User: Which surface of Stringent starvation protein B does this 64-residue minibinder cover?

Target: MVNDVIQSVEFKNLMSKQVKDMIVFLLERNSEFAITVNVNGATFDPALPSAIEKKLAKFSLFVLSNYTYTTIKIEDDFISFEAGFGSENFGSTVTIPLESVFQIVIDESILLINPVATVEKFNTSSKASLHKSINVFKNNPNNKKFQ

Starting binder: MRVKVRSYKEALREMKRLADRGEEAEVVIVDDGGRPDLSDYRPLVLIFPNERGNAYIFTLYLPR

This is the structural model for those sequences.
């Protein structure tokens, strides 16, 4: 019964709101922070080269400072920011559903822990949606007409 | 490359210095000056943007 709470949509919505409220609080004070993210829920646009993607762990800490801090957008459902990866400055917009934000951290202090970020069913990237679009081409009726 | 530091605060300063030079590293927090056995540590991957906005990826080894 206790585990059912953590896996419920109601709890997901509650925690997402608390994550948003904490981030808004920090942004209003121009306070830089870091977030630990379930990377399986994150979207990178454009997608990261495999050499960079391989360096990320399932849970990775994003330090939101300097230029990246100035690019933060916070919405009801997600946080996004821009990062240039490595010396080649591979530019990507990182979009993270608020339910995929595991921790909000300043220095050594954990300000918020969101257990929903550990629940697999809520942490799926938009990569799956793109893959489904590719499969639609395979089922296109026009392909049958070429026979 | 592995770099030893004594605290999380020192780790953040060192990662900032390395990122500003365009370098990535494994960073180990050691309290006693002993030789660390990384199997006794918890790894944390950090993505750290430098002052120009170039993000570098570090592995920080935290003591248990």
């Amino acid at each position: 019964m206790v585990n059912d709470v953590i896996q419920s949509v109601e709890f997901k919505n509650l925690m997402s709101k608390q994550v948003k409220d904490m981030i808004v609080f920090l942004l209003e004070r121009n306070s830089e922070f870091a977030i630990t993210v379930n990377v399986n829920g994150a979207t990178f646009d454009p997608a990261l080269p495999s050499a960079i993607e391989k360096k990320l762990a399932k849970f990775s800490l994003f330090v939101l400072s300097n230029y990246t801090y100035t690019t933060i957008k916070i919405e009801d459902d997600f946080i996004s920011f821009e990062a240039g990866f490595g010396s080649e400055n591979f530019g990507s917009t990182v979009t993270i559903p608020l339910e995929s934000v595991f921790q909000i951290v300043i220095d050594e202090s954990i300000l918020l822990i969101n257990p929903v970020a550990t629940v697999e069913k809520f942490n799926t990237s938009s990569k799956a949606s793109l893959h489904k679009s590719i499969n639609v081409f395979k089922n296109n009726p026009n392909n049958k007409k070429f026979q | 490359m592995r770099v030893k530091v004594r605290s999380y605060k020192e780790a953040l300063r060192e990662m900032k210095r390395l990122a500003d030079r365009g370098e990535e590293a494994e960073v180990v927090i050691v309290d006693d000056g002993g030789r660390p056995d990384l199997s006794d540590y918890r790894p944390l991957v950090l993505i750290f943007p430098n002052e120009r906005g170039n993000a570098y990826i570090f592995t920080l080894y935290l003591p248990r």

Model: It covers the target strands around Leu61, Val63 and Gly84, pairing with them through its own third and fourth strands. It also reaches the target's helical Lys55 and the loop carrying Asp107 and Glu108. All structures and outcomes here are computed predictions, untested by experiment.

User: Call the best binder so far the template. How does a first trial with binder mutations p.Lys4Val, p.Asp31Glu, p.Val45Ile and p.Leu46Phe compare?

Model: Predicted affinity falls. Binder Lys4 and Asp31 have no lasting target contacts, whereas Val45 rests against target Ala57 and Ser60, and Leu46 against target Leu61. Larger side chains may crowd the paired strands, but the variant cannot be placed reliably, and no mutation can be singled out.

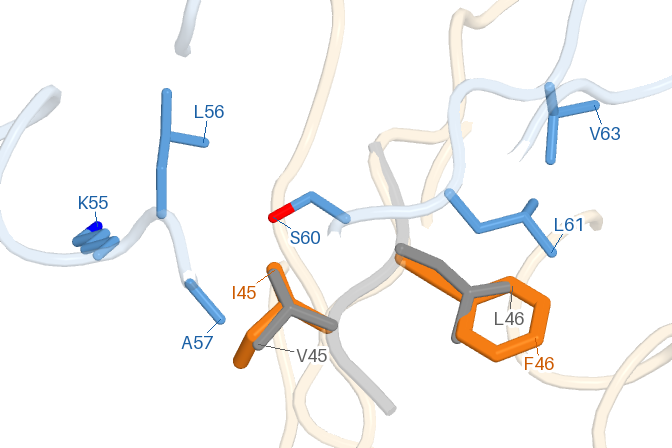
Binder p.Val45Ile and p.Leu46Phe near target Ala57, Ser60 and Leu61, with old side chains gray, new ones orange and target residues blue. Only one of the repeated predictions is pictured each time, with dashes for its possible hydrogen bonds; only those that persist from model to model count as bonds in the text.

User: What about p.Tyr8Leu in the first helix?

Model: It is predicted to be damaging. Binder Tyr8 lies against target Asp107 and Glu108. Leucine's placement is uncertain, but a shorter, wholly nonpolar side chain may suit that acidic loop less well.

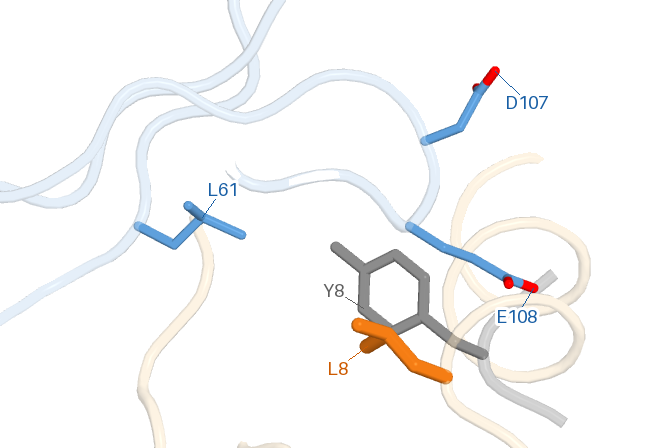
Binder p.Tyr8Leu beside target Leu61, Asp107 and Glu108.

User: And p.Leu12Gly, p.Leu44Gln, p.Asn54Gln and p.Ile57Leu together?

Model: Predicted binding is greatly reduced. In the template, these positions meet target Asp107 (only faintly), Leu61, Asn89 and Lys55, respectively. No dependable binding arrangement emerges for the variant. Glycine could loosen the binder's helix, and Gln44 could weaken a hydrophobic contact.

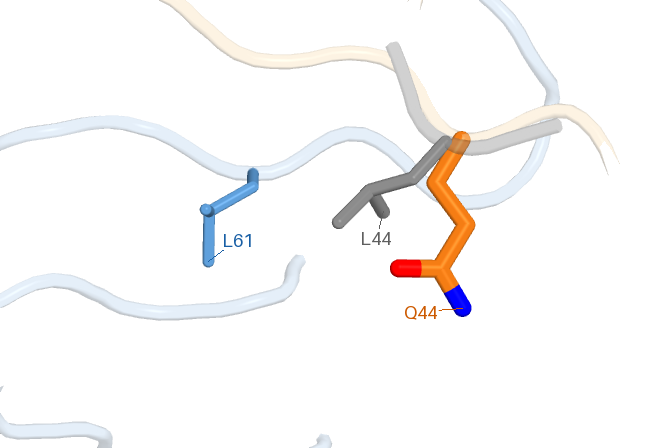
Binder p.Leu44Gln near target Leu61, with the variant overlaid on the template's pose.

User: What happens with p.Tyr8Gln, p.Glu24Asn, p.Val45Ala and p.Ala55Val?

Model: Predicted affinity falls sharply. The set removes the binder's Tyr8 ring, the charge that pairs Glu24 with target Lys55, and part of the side chain facing target Ala57 and Ser60. It also adds branching where the binder's backbone bonds to target Gly84 and Gly86. Any of these could matter, and the new contacts are unresolved.

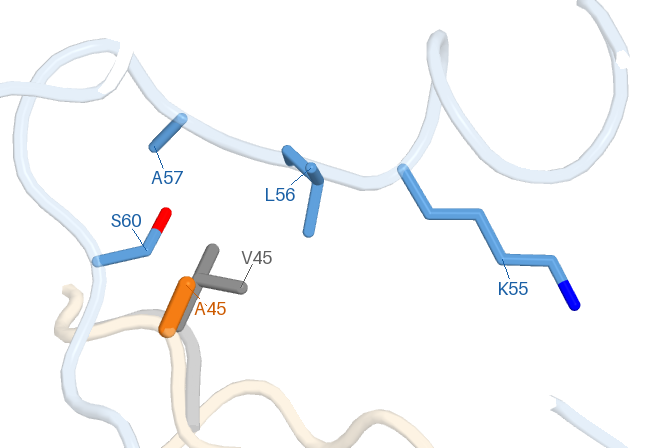
Binder p.Val45Ala, overlaid on the template's pose, near target Ala57 and Ser60.

User: How do p.Val45Tyr, p.Phe48Met, p.Pro49Asp and p.Ile57Glu fare?

Model: They are expected to reduce affinity severely. In the template, Val45 sits by target Ala57, Phe48 and Pro49 cover target Val63, and Ile57 leans on target Lys55. Bringing charges and a bulky ring into these nonpolar positions may disrupt packing, though there is no trustworthy structure to confirm it.

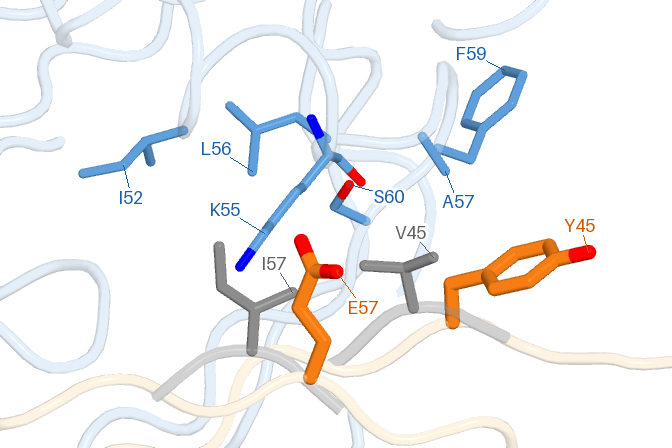
Binder p.Val45Tyr and p.Ile57Glu near target Lys55, Ala57 and Ser60.

User: What does p.Ile47Thr do alone?

Model: It is predicted to be highly damaging. Binder Ile47 nestles against target Leu56 and Phe62 while its backbone hydrogen-bonds to target Leu61 and Val63. Threonine's contacts are uncertain, but it would bring a hydroxyl into a hydrophobic patch, where shedding water is probably costly.

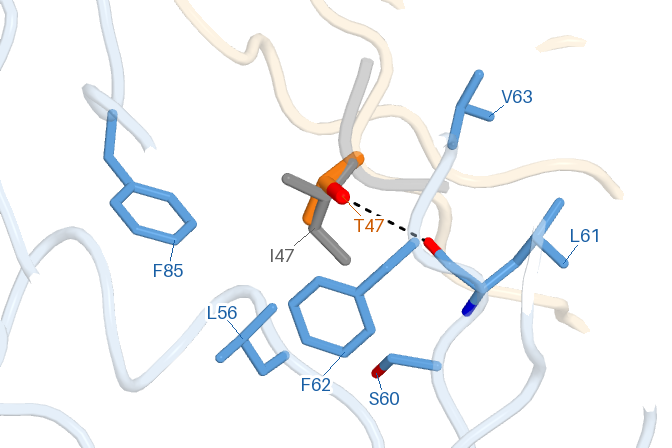
Binder p.Ile47Thr among target Leu56, Phe62 and Phe85.

User: And p.Leu46Val, next door?

Model: Predicted affinity rises substantially, and this becomes the template. Like leucine, binder Val46 contacts target Leu61, while binder Pro49 loses its backbone hydrogen bond to target Asn66. The contacts do not explain the gain. Valine, branched at its beta carbon, favors strands and may steady this one for pairing.

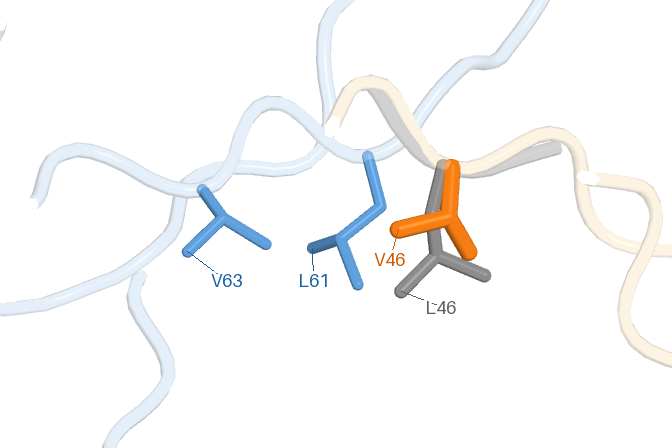
Binder p.Leu46Val beside target Leu61 and Val63.

User: What follows from p.Pro49Gly?

Model: Predicted binding is essentially unchanged, so the template stays. Glycine trades proline's packing against target Val63 for a backbone hydrogen bond to target Asn66, and binder Tyr8 reaches target Leu61. However, binder Asn50 and Tyr56 lose hydrogen bonds to target Asn66 and Ser87, and binder Asn54 leaves target Asn89. The changes may cancel out.

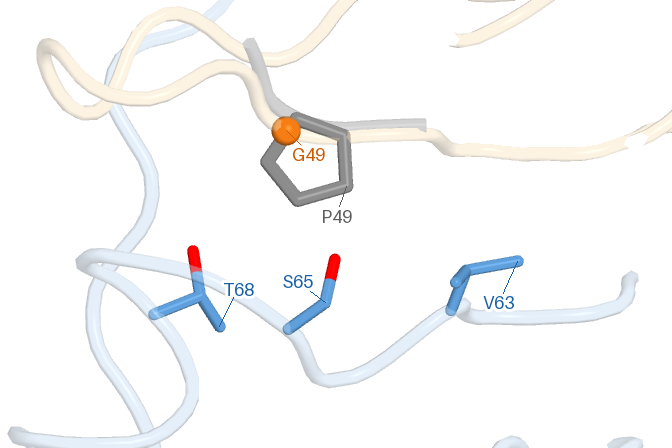
Binder p.Pro49Gly near target Val63, Ser65 and Thr68.

User: How about p.Leu12Phe in the helix?

Model: It is predicted to be tolerated, but is not carried forward. Binder Leu12 only grazes target Asp107, whereas phenylalanine reaches target Leu61 and Val63, and binder Pro49 regains its bond to target Asn66. Extra contact need not mean higher predicted affinity.

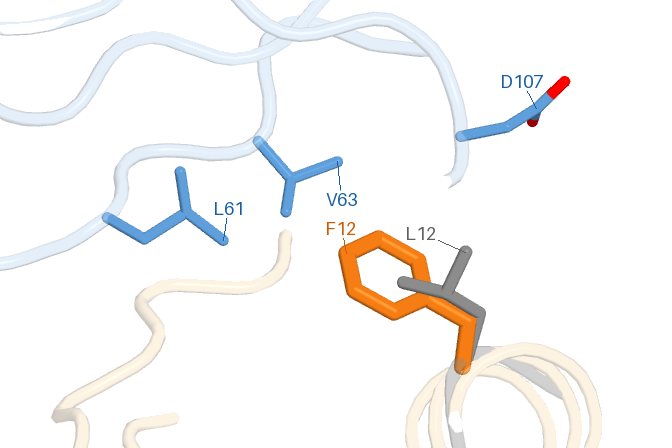
Binder p.Leu12Phe with target Leu61, Val63 and Asp107.

User: What of p.Leu44Arg, p.Val45Thr, p.Glu51Arg and p.Asn54Gln?

Model: This combination is expected to reduce affinity. Binder Arg44 gives up leucine's contact with target Leu61, and Thr45 keeps the strand pairing but loses target Ala57. Binder Tyr56 also drops its bond to target Ser87. Contacts at binder positions 51 and 54 persist, so the more polar third strand is a plausible cause.

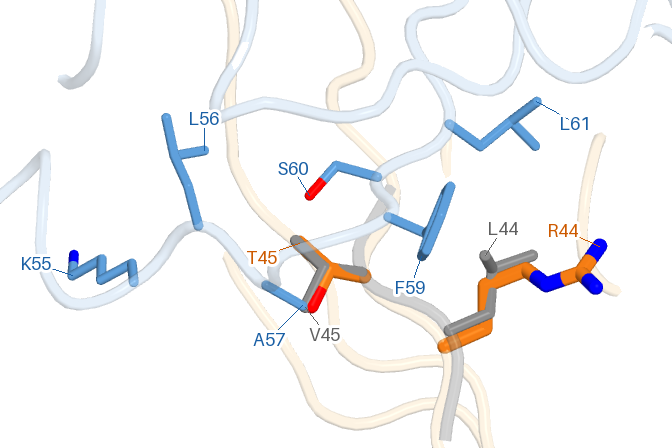
Binder p.Val45Thr and p.Leu44Arg near target Ala57, Ser60 and Leu61.

User: What does p.Ala55Leu do in the fourth strand?

Model: It is predicted to be advantageous and joins the template. Binder Leu55 keeps alanine's backbone bonds to target Gly84 and Gly86, and extends its packing from target Phe85 to Ala83 and Gly84. Binder Ile57 also gains target Phe85, and Pro49 gains target Ser65. Fuller nonpolar coverage seems to outweigh losing binder Gly53's bond to target Gly84 and Tyr56's packing against target Ser87.

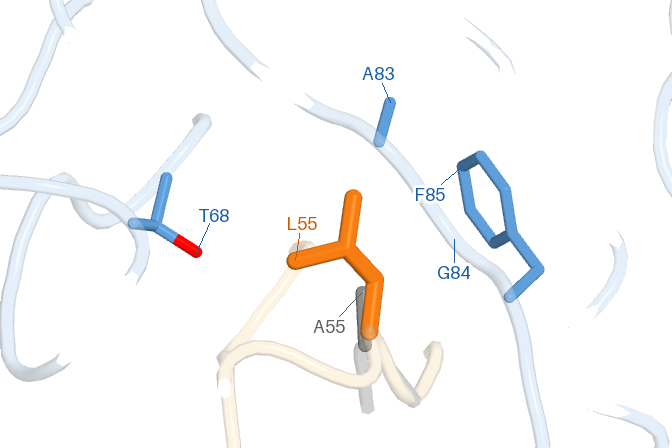
Binder p.Ala55Leu beside target Ala83, Gly84 and Phe85.

User: And p.Val45Phe, p.Arg52Leu, p.Leu55Ser and p.Ile57Tyr?

Model: Predicted affinity falls steeply. The new rings add contacts, Phe45 with target Lys55 and Leu56, and Tyr57 with target Gly86, while binder position 52 stays peripheral. But binder Ser55 loses leucine's packing and the backbone bond to target Gly86, and Glu24's salt bridge to target Lys55 disappears. Those losses may dominate.

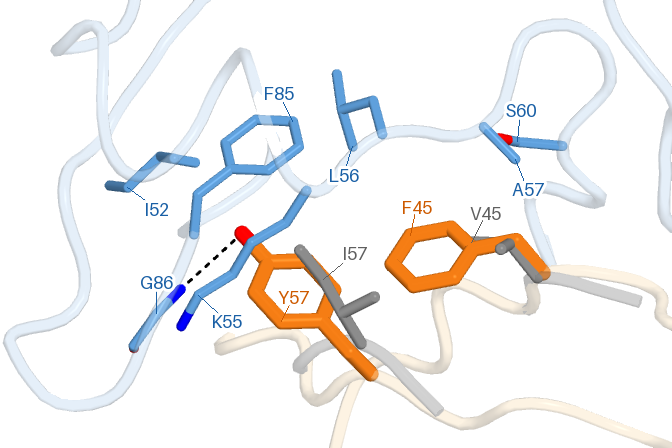
Binder p.Val45Phe and p.Ile57Tyr near target Lys55, Leu56, Phe85 and Gly86.

User: How does p.Ile57Leu fare by itself?

Model: Predicted binding is markedly reduced. Leucine still meets target Lys55 but loses isoleucine's contact with target Phe85, and binder Leu55 no longer presses against target Gly84. The side chains are the same size, so the position of the branch appears to matter.

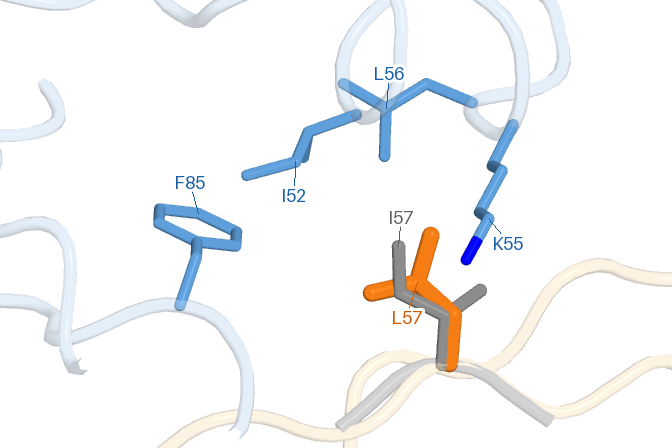
Binder p.Ile57Leu among target Ile52, Lys55, Leu56 and Phe85.

User: What about a trial of p.Tyr8Leu, p.Lys9Met, p.Lys16Arg and p.Asn54Val?

Model: The set is predicted to be damaging. Binder Leu8 keeps target Glu108 but loses Asp107, and Arg16 has no stable partner. Binder Met9, Val54 and Ile47 pick up packing with target Glu108, Gly86 and Ser60, respectively, while Leu55 and Ile57 lose theirs with target Gly84 and Phe85. Since p.Tyr8Leu is unfavorable alone in the starting binder, it may contribute here.

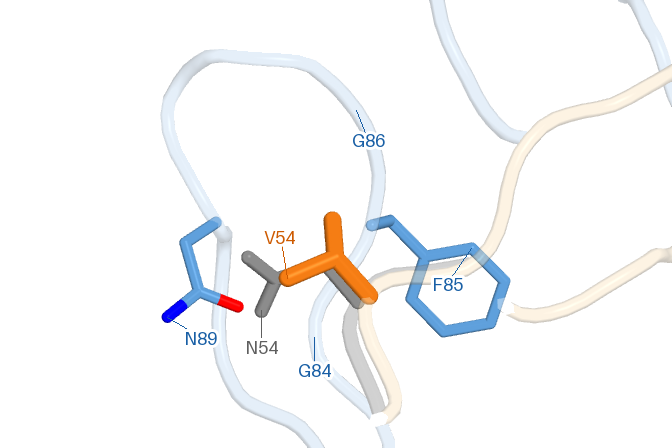
Binder p.Asn54Val near target Gly84, Gly86 and Asn89.

User: What is the effect of p.Glu24Thr?

Model: A large fall in affinity is predicted. From a binder loop, Glu24 forms a salt bridge with target Lys55. Threonine, shorter and uncharged, makes no persistent contact, which suggests that the charge pair is important.

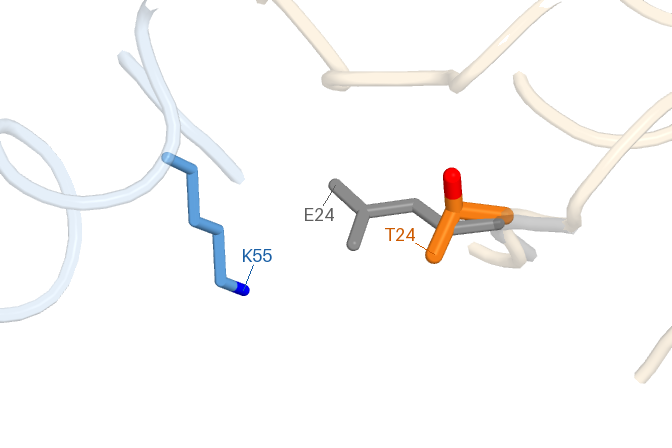
Binder p.Glu24Thr with target Lys55.

User: And p.Lys16Arg, p.Ile47Val, p.Phe48Met and p.Asn54Gln?

Model: Together they are expected to enhance affinity, and all enter the template. Where binder Asn54 only brushes the target, Gln54 hydrogen-bonds to the backbone of target Gly86 and lies against Asn89. Binder Val47 keeps the strand pairing and target Phe62 but releases Leu56 and Phe85. Binder Met48 still covers target Val63, and Arg16 loses lysine's faint contact with target Asn66.

Elsewhere, binder Val45 and Ile57 take up target Leu56, and Tyr56 regains target Ser87, though Leu55 and Ile57 lose packing with target Gly84 and Phe85. Glutamine's longer reach may help, but it also appears in unfavorable combinations, and no mutation here is isolated.

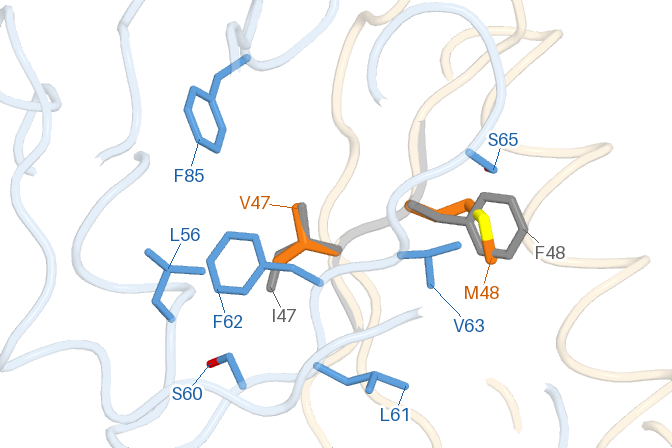
Binder p.Ile47Val and p.Phe48Met near target Leu56, Phe62 and Val63.

User: What does p.Glu51Arg do alone?

Model: Predicted binding is about the same, and the template is kept. Binder Glu51 skims target Asn66 and Tyr67 from a loop, while arginine skims only Asn66, and binder Gln54 loses target Asn89. The position is probably too peripheral for its charge to matter much.

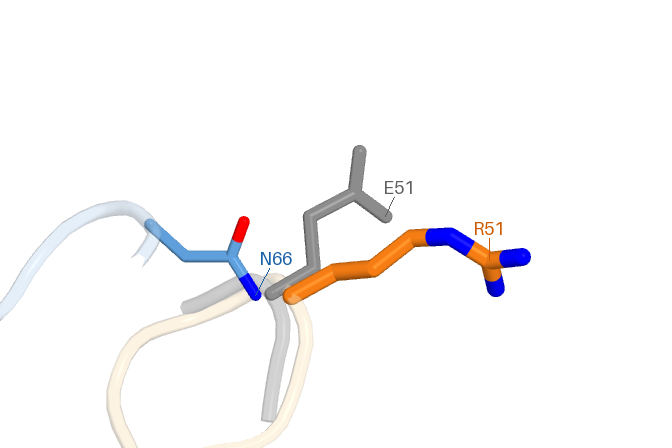
Binder p.Glu51Arg beside target Asn66.

User: Which design is best overall?

Model: The one carrying p.Lys16Arg, p.Leu46Val, p.Ile47Val, p.Phe48Met, p.Asn54Gln and p.Ala55Leu. Its predicted binding is greatly improved over the start, and its interface is modelled with confidence.

Final binder: MRVKVRSYKEALREMRRLADRGEEAEVVIVDDGGRPDLSDYRPLVVVMPNERGQLYIFTLYLPR

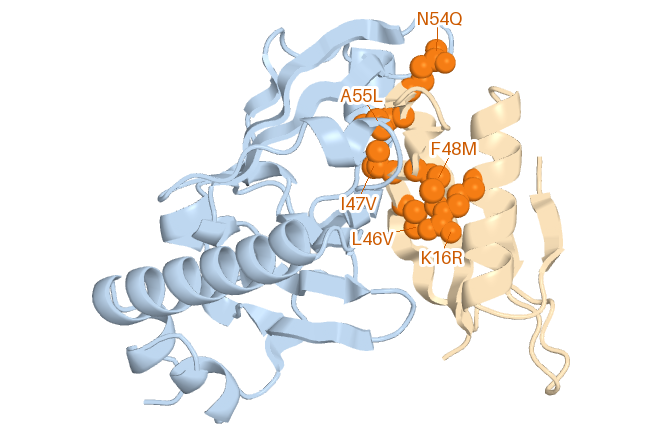
The whole final complex, with the target pale blue, the binder pale orange and side chains that differ from the start as orange spheres.

User: So what does this target want from a binder?

Model: The predictions favor backbone pairing at two sites: binder positions 45 and 47 with target Leu61 and Val63, and binder position 55 with target Gly84 and Gly86. Binder positions 44 to 48 do best with nonpolar side chains, notably valine at 46 and isoleucine or valine at 47. In the binder's fourth strand, leucine at 55 suits target Ala83 and Phe85, isoleucine is preferred at 57, and glutamine at 54 may help. At the edges, the predictions favor keeping binder Glu24 opposite target Lys55, and binder Tyr8 against target Asp107 and Glu108.

They leave some freedom at binder positions 12, 49 and 51. They argue against threonine at 24 or 47, leucine at 8 or 57 and, less certainly because those mutations come in groups, polar residues at 44 or 45 and bulky rings at 45.